The surface this antibody Fv covers on its target, a bacterial transcriptional repressor, is a helical face flanked by short strands and loops, with charged side chains lying among nonpolar ones. Every structure and outcome here is a computed prediction, untested by experiment.

The target reads: MTENIATSQLDPADLLRQAGLRVTAGRVAVIKHLQSNPHTNADNLLIHVRQEIGAMSRQAMYDALHALADAGVVRVAQLDQRSVLYEINHGDNHHHLVCRSCGQIEDVPCAIGHAPCLEPVIDHGFLVDEAEVIYRGTCASCLAAAK

The starting antibody reads: VH: EVKLHQSGAELVNPGASVKISCKAPGYNFLMPKTEWVKQRPGHGLEWIGEIYPYDGYTNYNEKFKDKATFTADTSSNTAYMQLSSLTSDDSAVYYCAKGRTIYWGQGTTVTVSS VL: DIELTQSPSSMYASLGERVTITCKASQDIDNMLNWFQQKPGKSPKTLIYHATNLEDGVPSRFSGSGSGQDYSLIISSLEFEDMGIYYCLQYDDKPRTFGGGTKLELK

Predicted structure:
């Protein structure tokens, strides 16, 4: 396996091959859309993929997303029980800001520029390669609307 | 190394149900699903099915569709398999697995008494 | 369902011997095959994933090869600790299916 550091920039078919996955039109379309549109839920993704390749069942969409997630091409961000969002796994250690009021999500890079940007005081013998932080609060739009 | 911890051995009566747990140390986006496998002496291994806890999606082997039910609790990173209407054929060791069956739990022995 | 046929079902081998176990799939599974070892009374331990990749912590004497329908697990120089049953598993299609196992015993 060569490298996955810049996975968001690779041709979707090449990403699939590097991950050991069969190349299919559905999988290519999912990757292509997510490369430009992070934090997309499955329903919105299905709408856009259908616009590009014509037909795709809901079952086929979930099968594609599951295969991509199983292989580490796509990352799942479950920011609450109702919100399952998908993004390309860039191999970077970034965090999320989540608005409690409207659900707006923003990416926040690690402060030190490499993973893990937060080290546990006790690692229990783990090789720690990632830290995930979710900041919850109120976005600027919702703050403005509360006036 | 992924350490999957399963609930302990069960001795149950025919017709009863049993629920087996599988606890992972935390959510790993590289291993989003949990799979379940049955092993009977002399019958090898059989895939029961899988659950993706984050969206609740399940796939069952047709052989086990009326036997097994998967649930999950994402807050505790625990997956569950319930086996219903137990018979002697259900006496087996049951494993959970993650990472496309790369990482295996320690197994849970279910014994259905006569 | 994809059938996996392992050969041999059992074998005896000497320490230091090169051992080859085969797994034939009923259709092309595109290297979506794992090998694992199970010792008596223990849970499975994965050796090889995606047909050829050695799992971390597994001795380098283990290797996997093959493509399409035909796959092999190779132990280059058998050691005492290698006794047990070896299984292949395909994950190309559902249901996931297993080979019948190969019991490896020392002479």
């Amino acid at each position: 396996m060569t490298e996955n550091i810049a996975t968001s920039q690779l041709d979707p078919a090449d990403l699939l091959r590097q991950a050991g996955l069969r190349v299919t039109a559905g999988r290519v379309a999912v990757i292509k859309h997510l490369q430009s549109n992070p934090h997309t839920n499955a329903d919105n993704l299905l709408i856009h993929v259908r616009q590009e390749i014509g037909a795709m069942s809901r079952q086929a969409m979930y099968d594609a997303l599951h295969a991509l997630a199983d292989a580490g091409v796509v990352r799942v961000a479950q920011l609450d029980q109702r919100s399952v969002l998908y993004e390309i796994n860039h191999g970077d250690n970034h965090h999320h800001l989540v608005c409690r009021s409207c659900g707006q999500i923003e990416d926040v890079p690690c402060a030190i520029g490499h993973a893990p940007c937060l080290e546990p005081v006790i690692d229990h013998g783990f090789l720690v390669d990632e830290a995930e932080v979710i900041y919850r609060g109120t976005c600027a739009s919702c703050l403005a609307a509360a006036k | 190394e992924v350490k999957l911890h399963q609930s302990g051995a069960e001795l149950v009566n025919p017709g009863a149900s049993v629920k087996i747990s599988c606890k992972a140390p935390g959510y790993n986006f590289l291993m989003p699903k949990t799979e379940w496998v049955k092993q009977r002496p002399g019958h090898g291994l059989e895939w029961i099915g899988e659950i993706y806890p984050y969206d609740g999606y399940t796939n069952y082997n047709e052989k086990f569709k009326d036997k097994a039910t998967f649930t999950a609790d994402t807050s505790s990173n625990t997956a569950y398999m319930q086996l219903s209407s137990l018979t002697s054929d259900d006496s087996a060791v049951y494993y959970c697995a993650k990472g496309r069956t790369i990482y295996w739990g320690q197994g849970t022995t279910v014994t259905v008494s006569s | 369902d994809i059938e996996l046929t392992q050969s041999p079902s059992s074998m005896y081998a000497s320490l230091g011997e090169r051992v080859t176990i085969t797994c034939k799939a009923s259709q092309d599974i595109d290297n979506m095959l794992n090998w694992f070892q199970q010792k008596p009374g223990k849970s499975p331990k994965t050796l090889i994933y995606h047909a050829t990749n050695l799992e971390d912590g597994v001795p380098s004497r283990f290797s996997g090869s093959g493509s399409g329908q035909d796959y092999s697990l190779i132990i280059s120089s058998l050691e005492f600790e290698d006794m047990g049953i070896y299984y292949c598993l395909q994950y190309d299609d559902k249901p996931r299916t297993f080979g019948g196992g190969t019991k490896l015993e020392l002479k």

Numbering is sequential along each chain; antibody residues carry VH or VL, and all others belong to the target. At the outset, the VH loops cover the helix bearing His66 and Asp70 and the strand around Val76, while VL meets the loop from Gly20 to Arg22. Each step mutates the template, meaning the best design so far.

Should we expect VH p.Tyr52Val/p.Asp55Ile to boost binding? No, expect a decline. In the template's CDR-H2, VH Tyr52 lies against His66 and hydrogen-bonds to Asp70, while VH Asp55 hydrogen-bonds to His66. The variant has no reliable pose. Neither valine nor isoleucine has a side chain that can make those bonds, a plausible cause, though the two mutations cannot be judged separately.

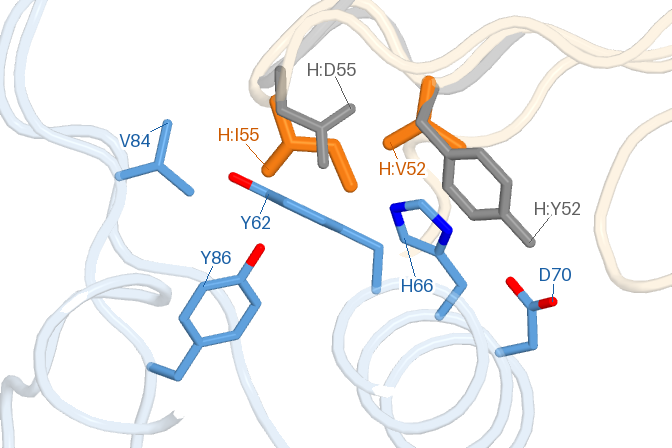
VH p.Tyr52Val/p.Asp55Ile is laid onto the template's pose near His66 and Asp70, with old side chains gray, new ones orange and target residues blue. Throughout, dashed lines are the polar contacts of just the one model drawn; the text goes by what most predictions agree on, which may be fewer bonds.

Does VH p.Tyr52Gly/p.Tyr57His with VL p.Asp30Phe bind more tightly or more loosely than the template? More loosely, by prediction, and without a dependable pose. Glycine removes the ring beside His66, and histidine shortens VH Tyr57, which reached Gln59, Tyr62 and His66. Phenylalanine replaces an acid next to the positive Arg22. Any of these could be costly.

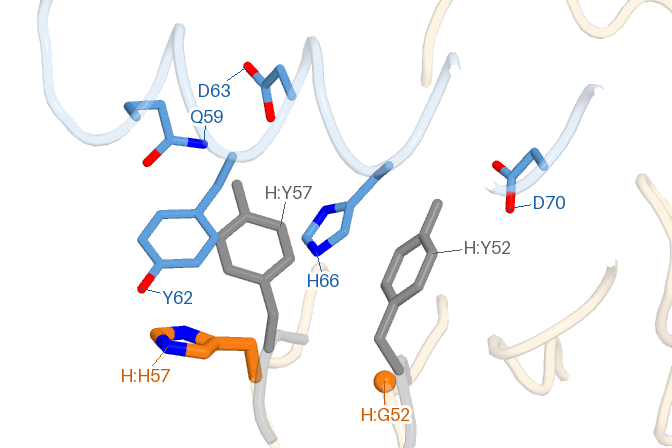
VH p.Tyr52Gly/p.Tyr57His is overlaid on the template's pose beside Gln59, Tyr62, His66 and Asp70.

Is VH p.Met31Asn/p.Pro32Lys/p.Tyr52Phe worse at binding than the template? No, it is predicted to be better, and it becomes the template. In CDR-H1, VH Met31 had no stable contact, whereas asparagine hydrogen-bonds to the backbone of Val76. VH Lys32 bonds to the backbone of Asp70, where proline only rested against Ala69 and Asp70. VH Phe52 stays on His66 but gives up tyrosine's bond to Asp70. The new backbone bonds may outweigh that loss, but the credit belongs to the set.

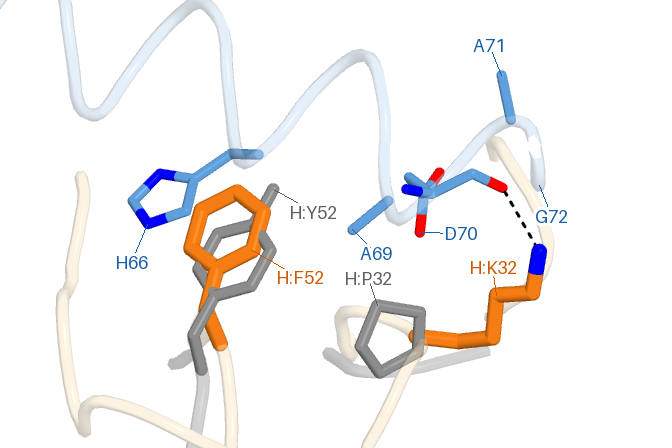
VH p.Pro32Lys/p.Tyr52Phe is shown with His66, Ala69 and Asp70.

True or false: with VH p.Asn31Leu/p.Lys33Met, the antibody no longer binds as well as the template. True, it is predicted to bind less well. Leucine touches Val76 but loses the bond to its backbone. VH Met33 keeps a main-chain bond to Asp70 and leans on His66, yet no longer offers the acid a positive charge. VH Tyr54 also slips off His66, Ala69 and Tyr86. Nonpolar contact seems a poor exchange for polar pairing here.

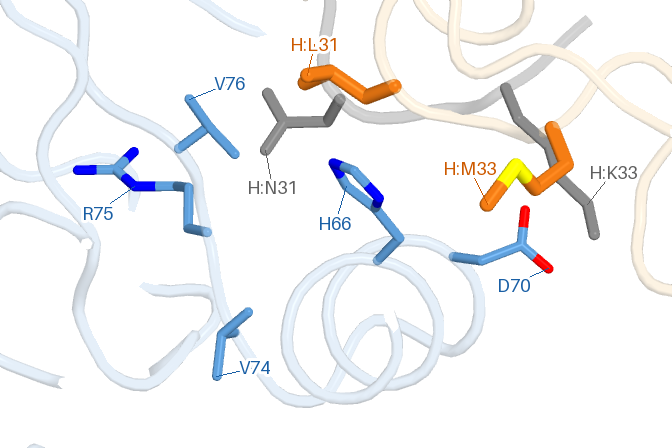
VH p.Asn31Leu/p.Lys33Met appears beside His66, Asp70 and Val76.

Would the antibody bind better or worse after VH p.Asn59Thr with VL p.Asp28Val/p.Ile29Glu? Far worse, the prediction says, with no trustworthy pose. VH Asn59 only grazed the target's Gln59, and VL Ile29 only grazed Arg22, while VL Asp28 bonded to Arg22 through its backbone. Valine retains a backbone, so the contacts explain little. Perhaps a charge in place of the usually buried isoleucine distorts CDR-L1.

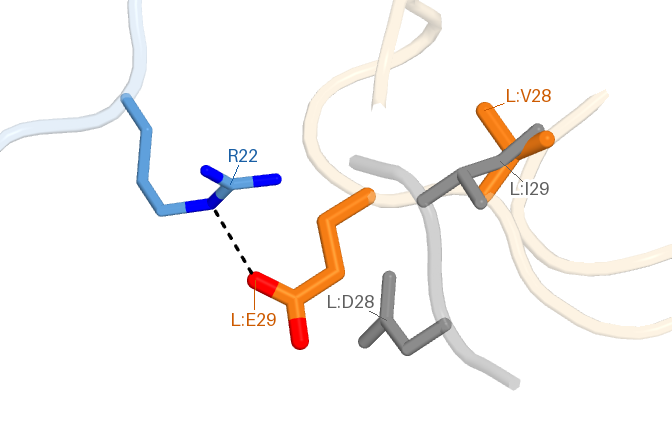
VL p.Asp28Val/p.Ile29Glu is drawn with Arg22.

Is a boost likely from VH p.Phe52Asn with VL p.His50Ser? No, expect a steep decline. VH Phe52 lay on His66, and VL His50, in CDR-L2, lay on Gly20. Both rings give way to small polar groups, and the complex cannot be placed with confidence. Lost surface contact at either site could be responsible.

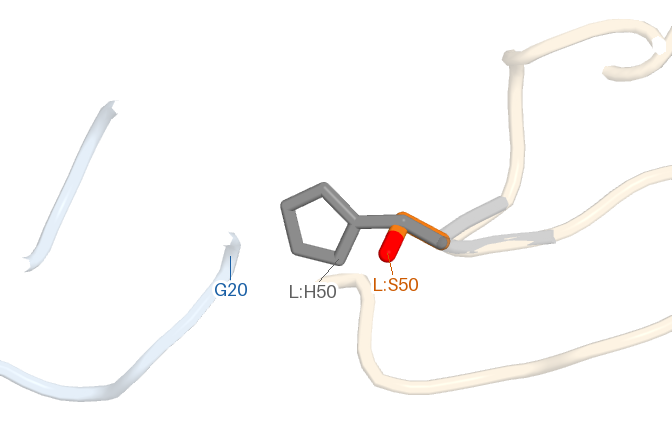
VL p.His50Ser is superimposed on the template's pose next to Gly20.

Will VH p.Phe52Leu/p.Tyr57Trp with VL p.Asp30Ser tighten or loosen the hold? The modelled hold is much looser, and the pose uncertain. Leucine keeps VH position 52 hydrophobic but offers His66 no flat ring. Tryptophan is bulkier than VH Tyr57 and lacks the hydroxyl suited to bonding with Gln59. Serine removes a negative charge beside Arg22. Shape or charge may be at fault.

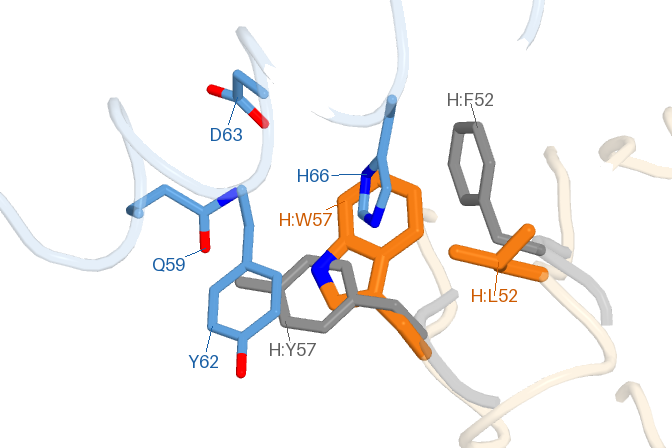
VH p.Phe52Leu/p.Tyr57Trp is set on the template's pose by Gln59, Tyr62 and His66.

Is VH p.Leu30Ile/p.Asn59Gln/p.Arg100Gly a poorer binder than the template? Yes, far poorer by prediction, with no settled pose. The first two mutations are conservative, at positions that hardly meet the target. VH Arg100, however, reached from CDR-H3 to bond with the backbone of Ala19 and rest on Ala71. Losing that long side chain is the likeliest cause, although it is not tested alone.

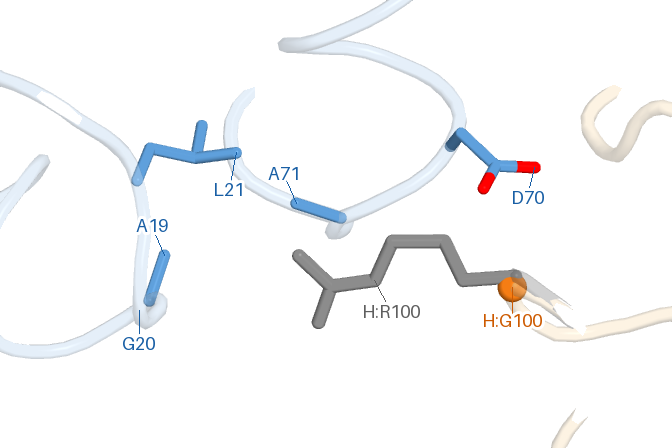
VH p.Arg100Gly is shown near Ala19, Asp70 and Ala71.

True or false: VL p.Met32Gln weakens binding. False; it is predicted to bind about as well, and the template stays. Methionine lay along Gly20, Leu21 and Arg22, whereas glutamine's amide bonds to the backbone of Gly20. Elsewhere, VL Lys94 gains a salt bridge to Asp63, and VH Tyr54 leaves Ala69. The gains and losses apparently cancel.

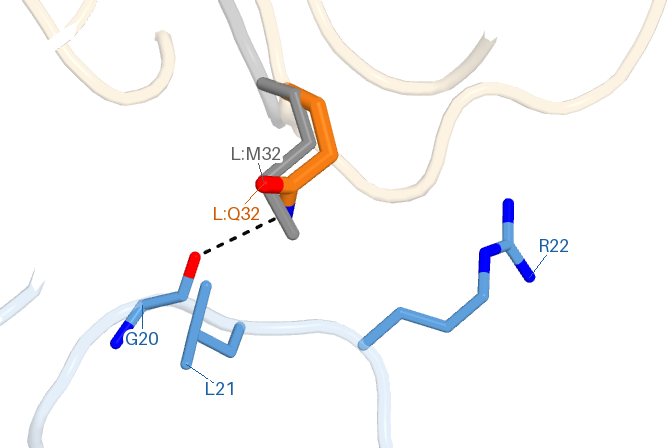
VL p.Met32Gln sits beside Gly20, Leu21 and Arg22.

Would binding be better or worse after VH p.Tyr54Met/p.Asp55Tyr with VL p.Met32Trp? Much worse, as computed, and no convincing pose emerges. VH Tyr54 touched His66, Ala69, Val76 and Tyr86, and VH Asp55 bonded to His66. Large rings now replace both that acid and the flexible methionine on the Gly20 loop. Crowding or the lost bond may be to blame, and we learn little about VH position 54 by itself.

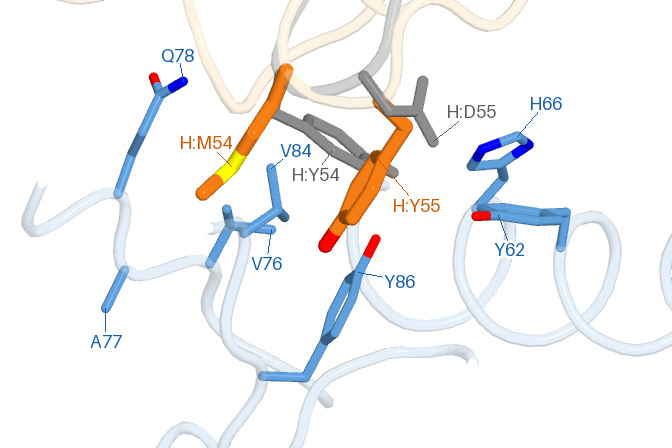
VH p.Tyr54Met/p.Asp55Tyr is placed on the template's pose among His66, Val76, Val84 and Tyr86.

Should we expect VL p.Met32Gln/p.Lys94Arg to improve binding? Yes, a boost is likely, and this becomes the template. VL Gln32 again bonds to the backbone of Gly20. In CDR-L3, where lysine only brushed Asp63, VL Arg94 forms a salt bridge. Meanwhile VH Tyr57 shifts from Gln59 to Tyr62. Since glutamine alone changed little, arginine appears to make the difference, at least in its company. Lysine could also bridge in that earlier variant, so the advantage may lie in how arginine's broad, flat head meets a carboxylate.

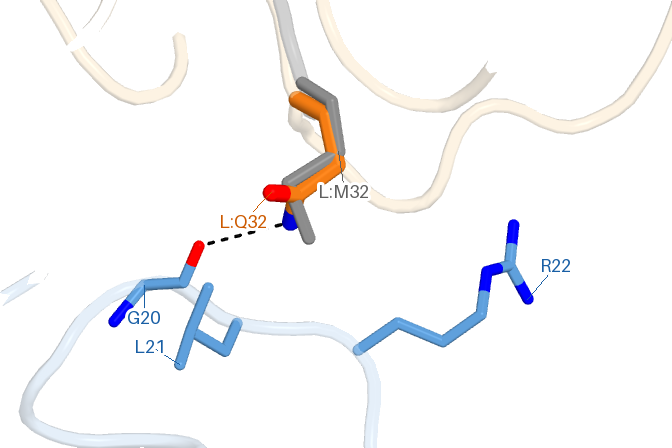
VL p.Met32Gln is drawn against Gly20, Leu21 and Arg22.

Does VL p.Asp93Glu bind more tightly or more loosely than the template? Neither; predicted binding is about the same, so the mutation is not kept. Neither acid makes lasting contact with the target, and the charge is unchanged. VH Lys32 picks up a bond to the backbone of Ala69, with no evident benefit.

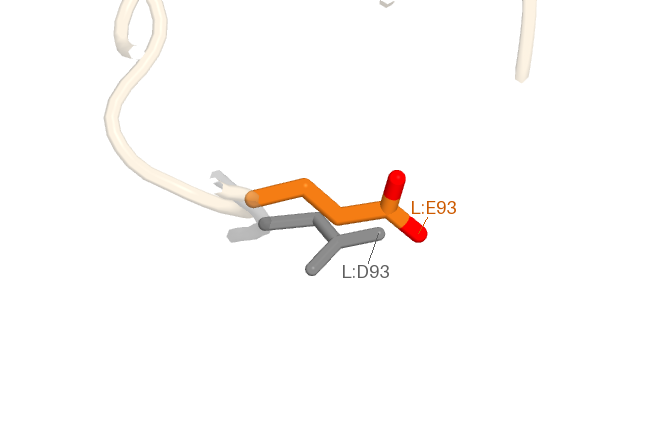
VL p.Asp93Glu is shown with no target residue close enough to draw.

Is VH p.Tyr54Ala worse at binding than the template? No, it is predicted to be far better, and it takes over as the template. Of tyrosine's contacts with His66, Ala69, Val76 and Tyr86, alanine keeps only Val76, and VH Asp55 stops packing against His66. Yet VH Tyr27 and VH Asn31 now reach Arg75, and VH Lys33 settles on His66. The bulky ring may have been keeping the neighboring residues from seating well. This mutation comes alone, so the gain is its own.

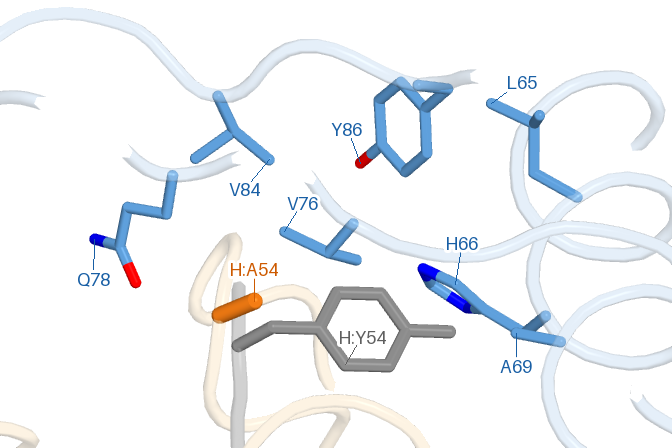
VH p.Tyr54Ala is shown among His66, Ala69, Val76 and Tyr86.

True or false: with VH p.Phe52Asp and VL p.Asp28Tyr, the antibody binds less well than the template. True, far less well by prediction, and its pose is unresolved. VH Phe52 now lies across His66, Ala69 and Val76, a largely nonpolar patch that probably suits a charged aspartate badly. Tyrosine also replaces the VL acid whose backbone bonded to Arg22, so the blame may be shared.

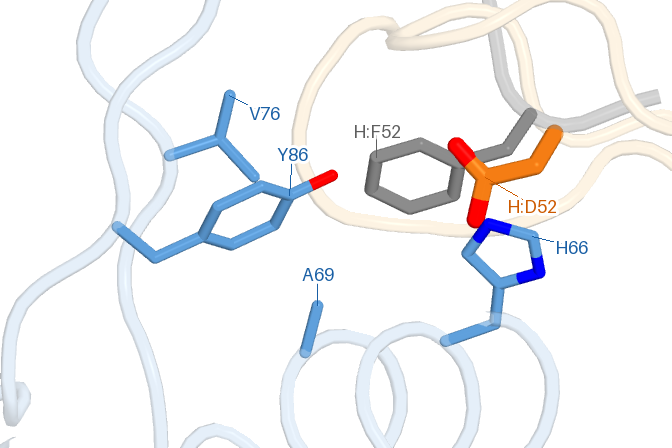
VH p.Phe52Asp appears next to His66, Ala69, Val76 and Tyr86.

The best design overall carries VH p.Met31Asn/p.Pro32Lys/p.Tyr52Phe/p.Tyr54Ala and VL p.Met32Gln/p.Lys94Arg. Its interface is modelled with confidence, and it is predicted to bind far better than the starting antibody.

Its sequence is: VH: EVKLHQSGAELVNPGASVKISCKAPGYNFLNKKTEWVKQRPGHGLEWIGEIFPADGYTNYNEKFKDKATFTADTSSNTAYMQLSSLTSDDSAVYYCAKGRTIYWGQGTTVTVSS VL: DIELTQSPSSMYASLGERVTITCKASQDIDNQLNWFQQKPGKSPKTLIYHATNLEDGVPSRFSGSGSGQDYSLIISSLEFEDMGIYYCLQYDDRPRTFGGGTKLELK

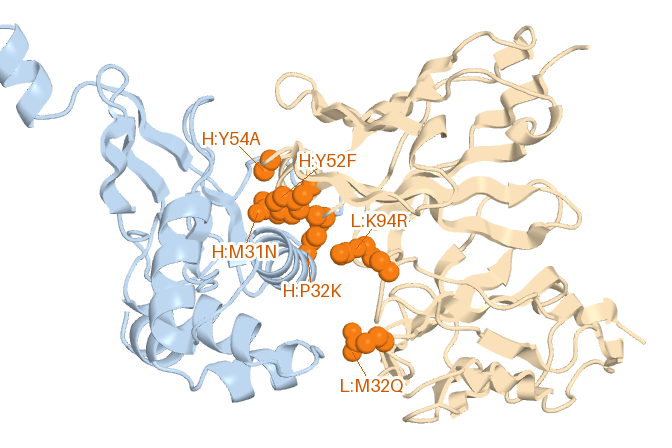
The whole final complex has the target in pale blue, the antibody in pale orange, and side chains that differ from the start as orange spheres.

So what does this target want? The predictions favor aromatic rings at VH 52 and VH 57 along the His66 helix, a small side chain at VH 54 against Val76, and VH Asp55 bonding to His66 and Tyr86. They favor complementary charges: VH Lys33 for Asp70, VL Arg94 for Asp63, and VL Asp92 for Arg22. Exposed target backbone is met by hydrogen-bonding side chains, with VH Asn31 at Val76, VH Lys32 at Asp70, VH Arg100 at Ala19, and VL Gln32 and VL His50 at Gly20.

The predictions argue against a bulky tyrosine at VH 54. More tentatively, because these mutations came in groups, they discourage losing the ring at VH 52, swapping the polar anchors of VH for nonpolar residues, and removing the CDR-L1 acids near Arg22.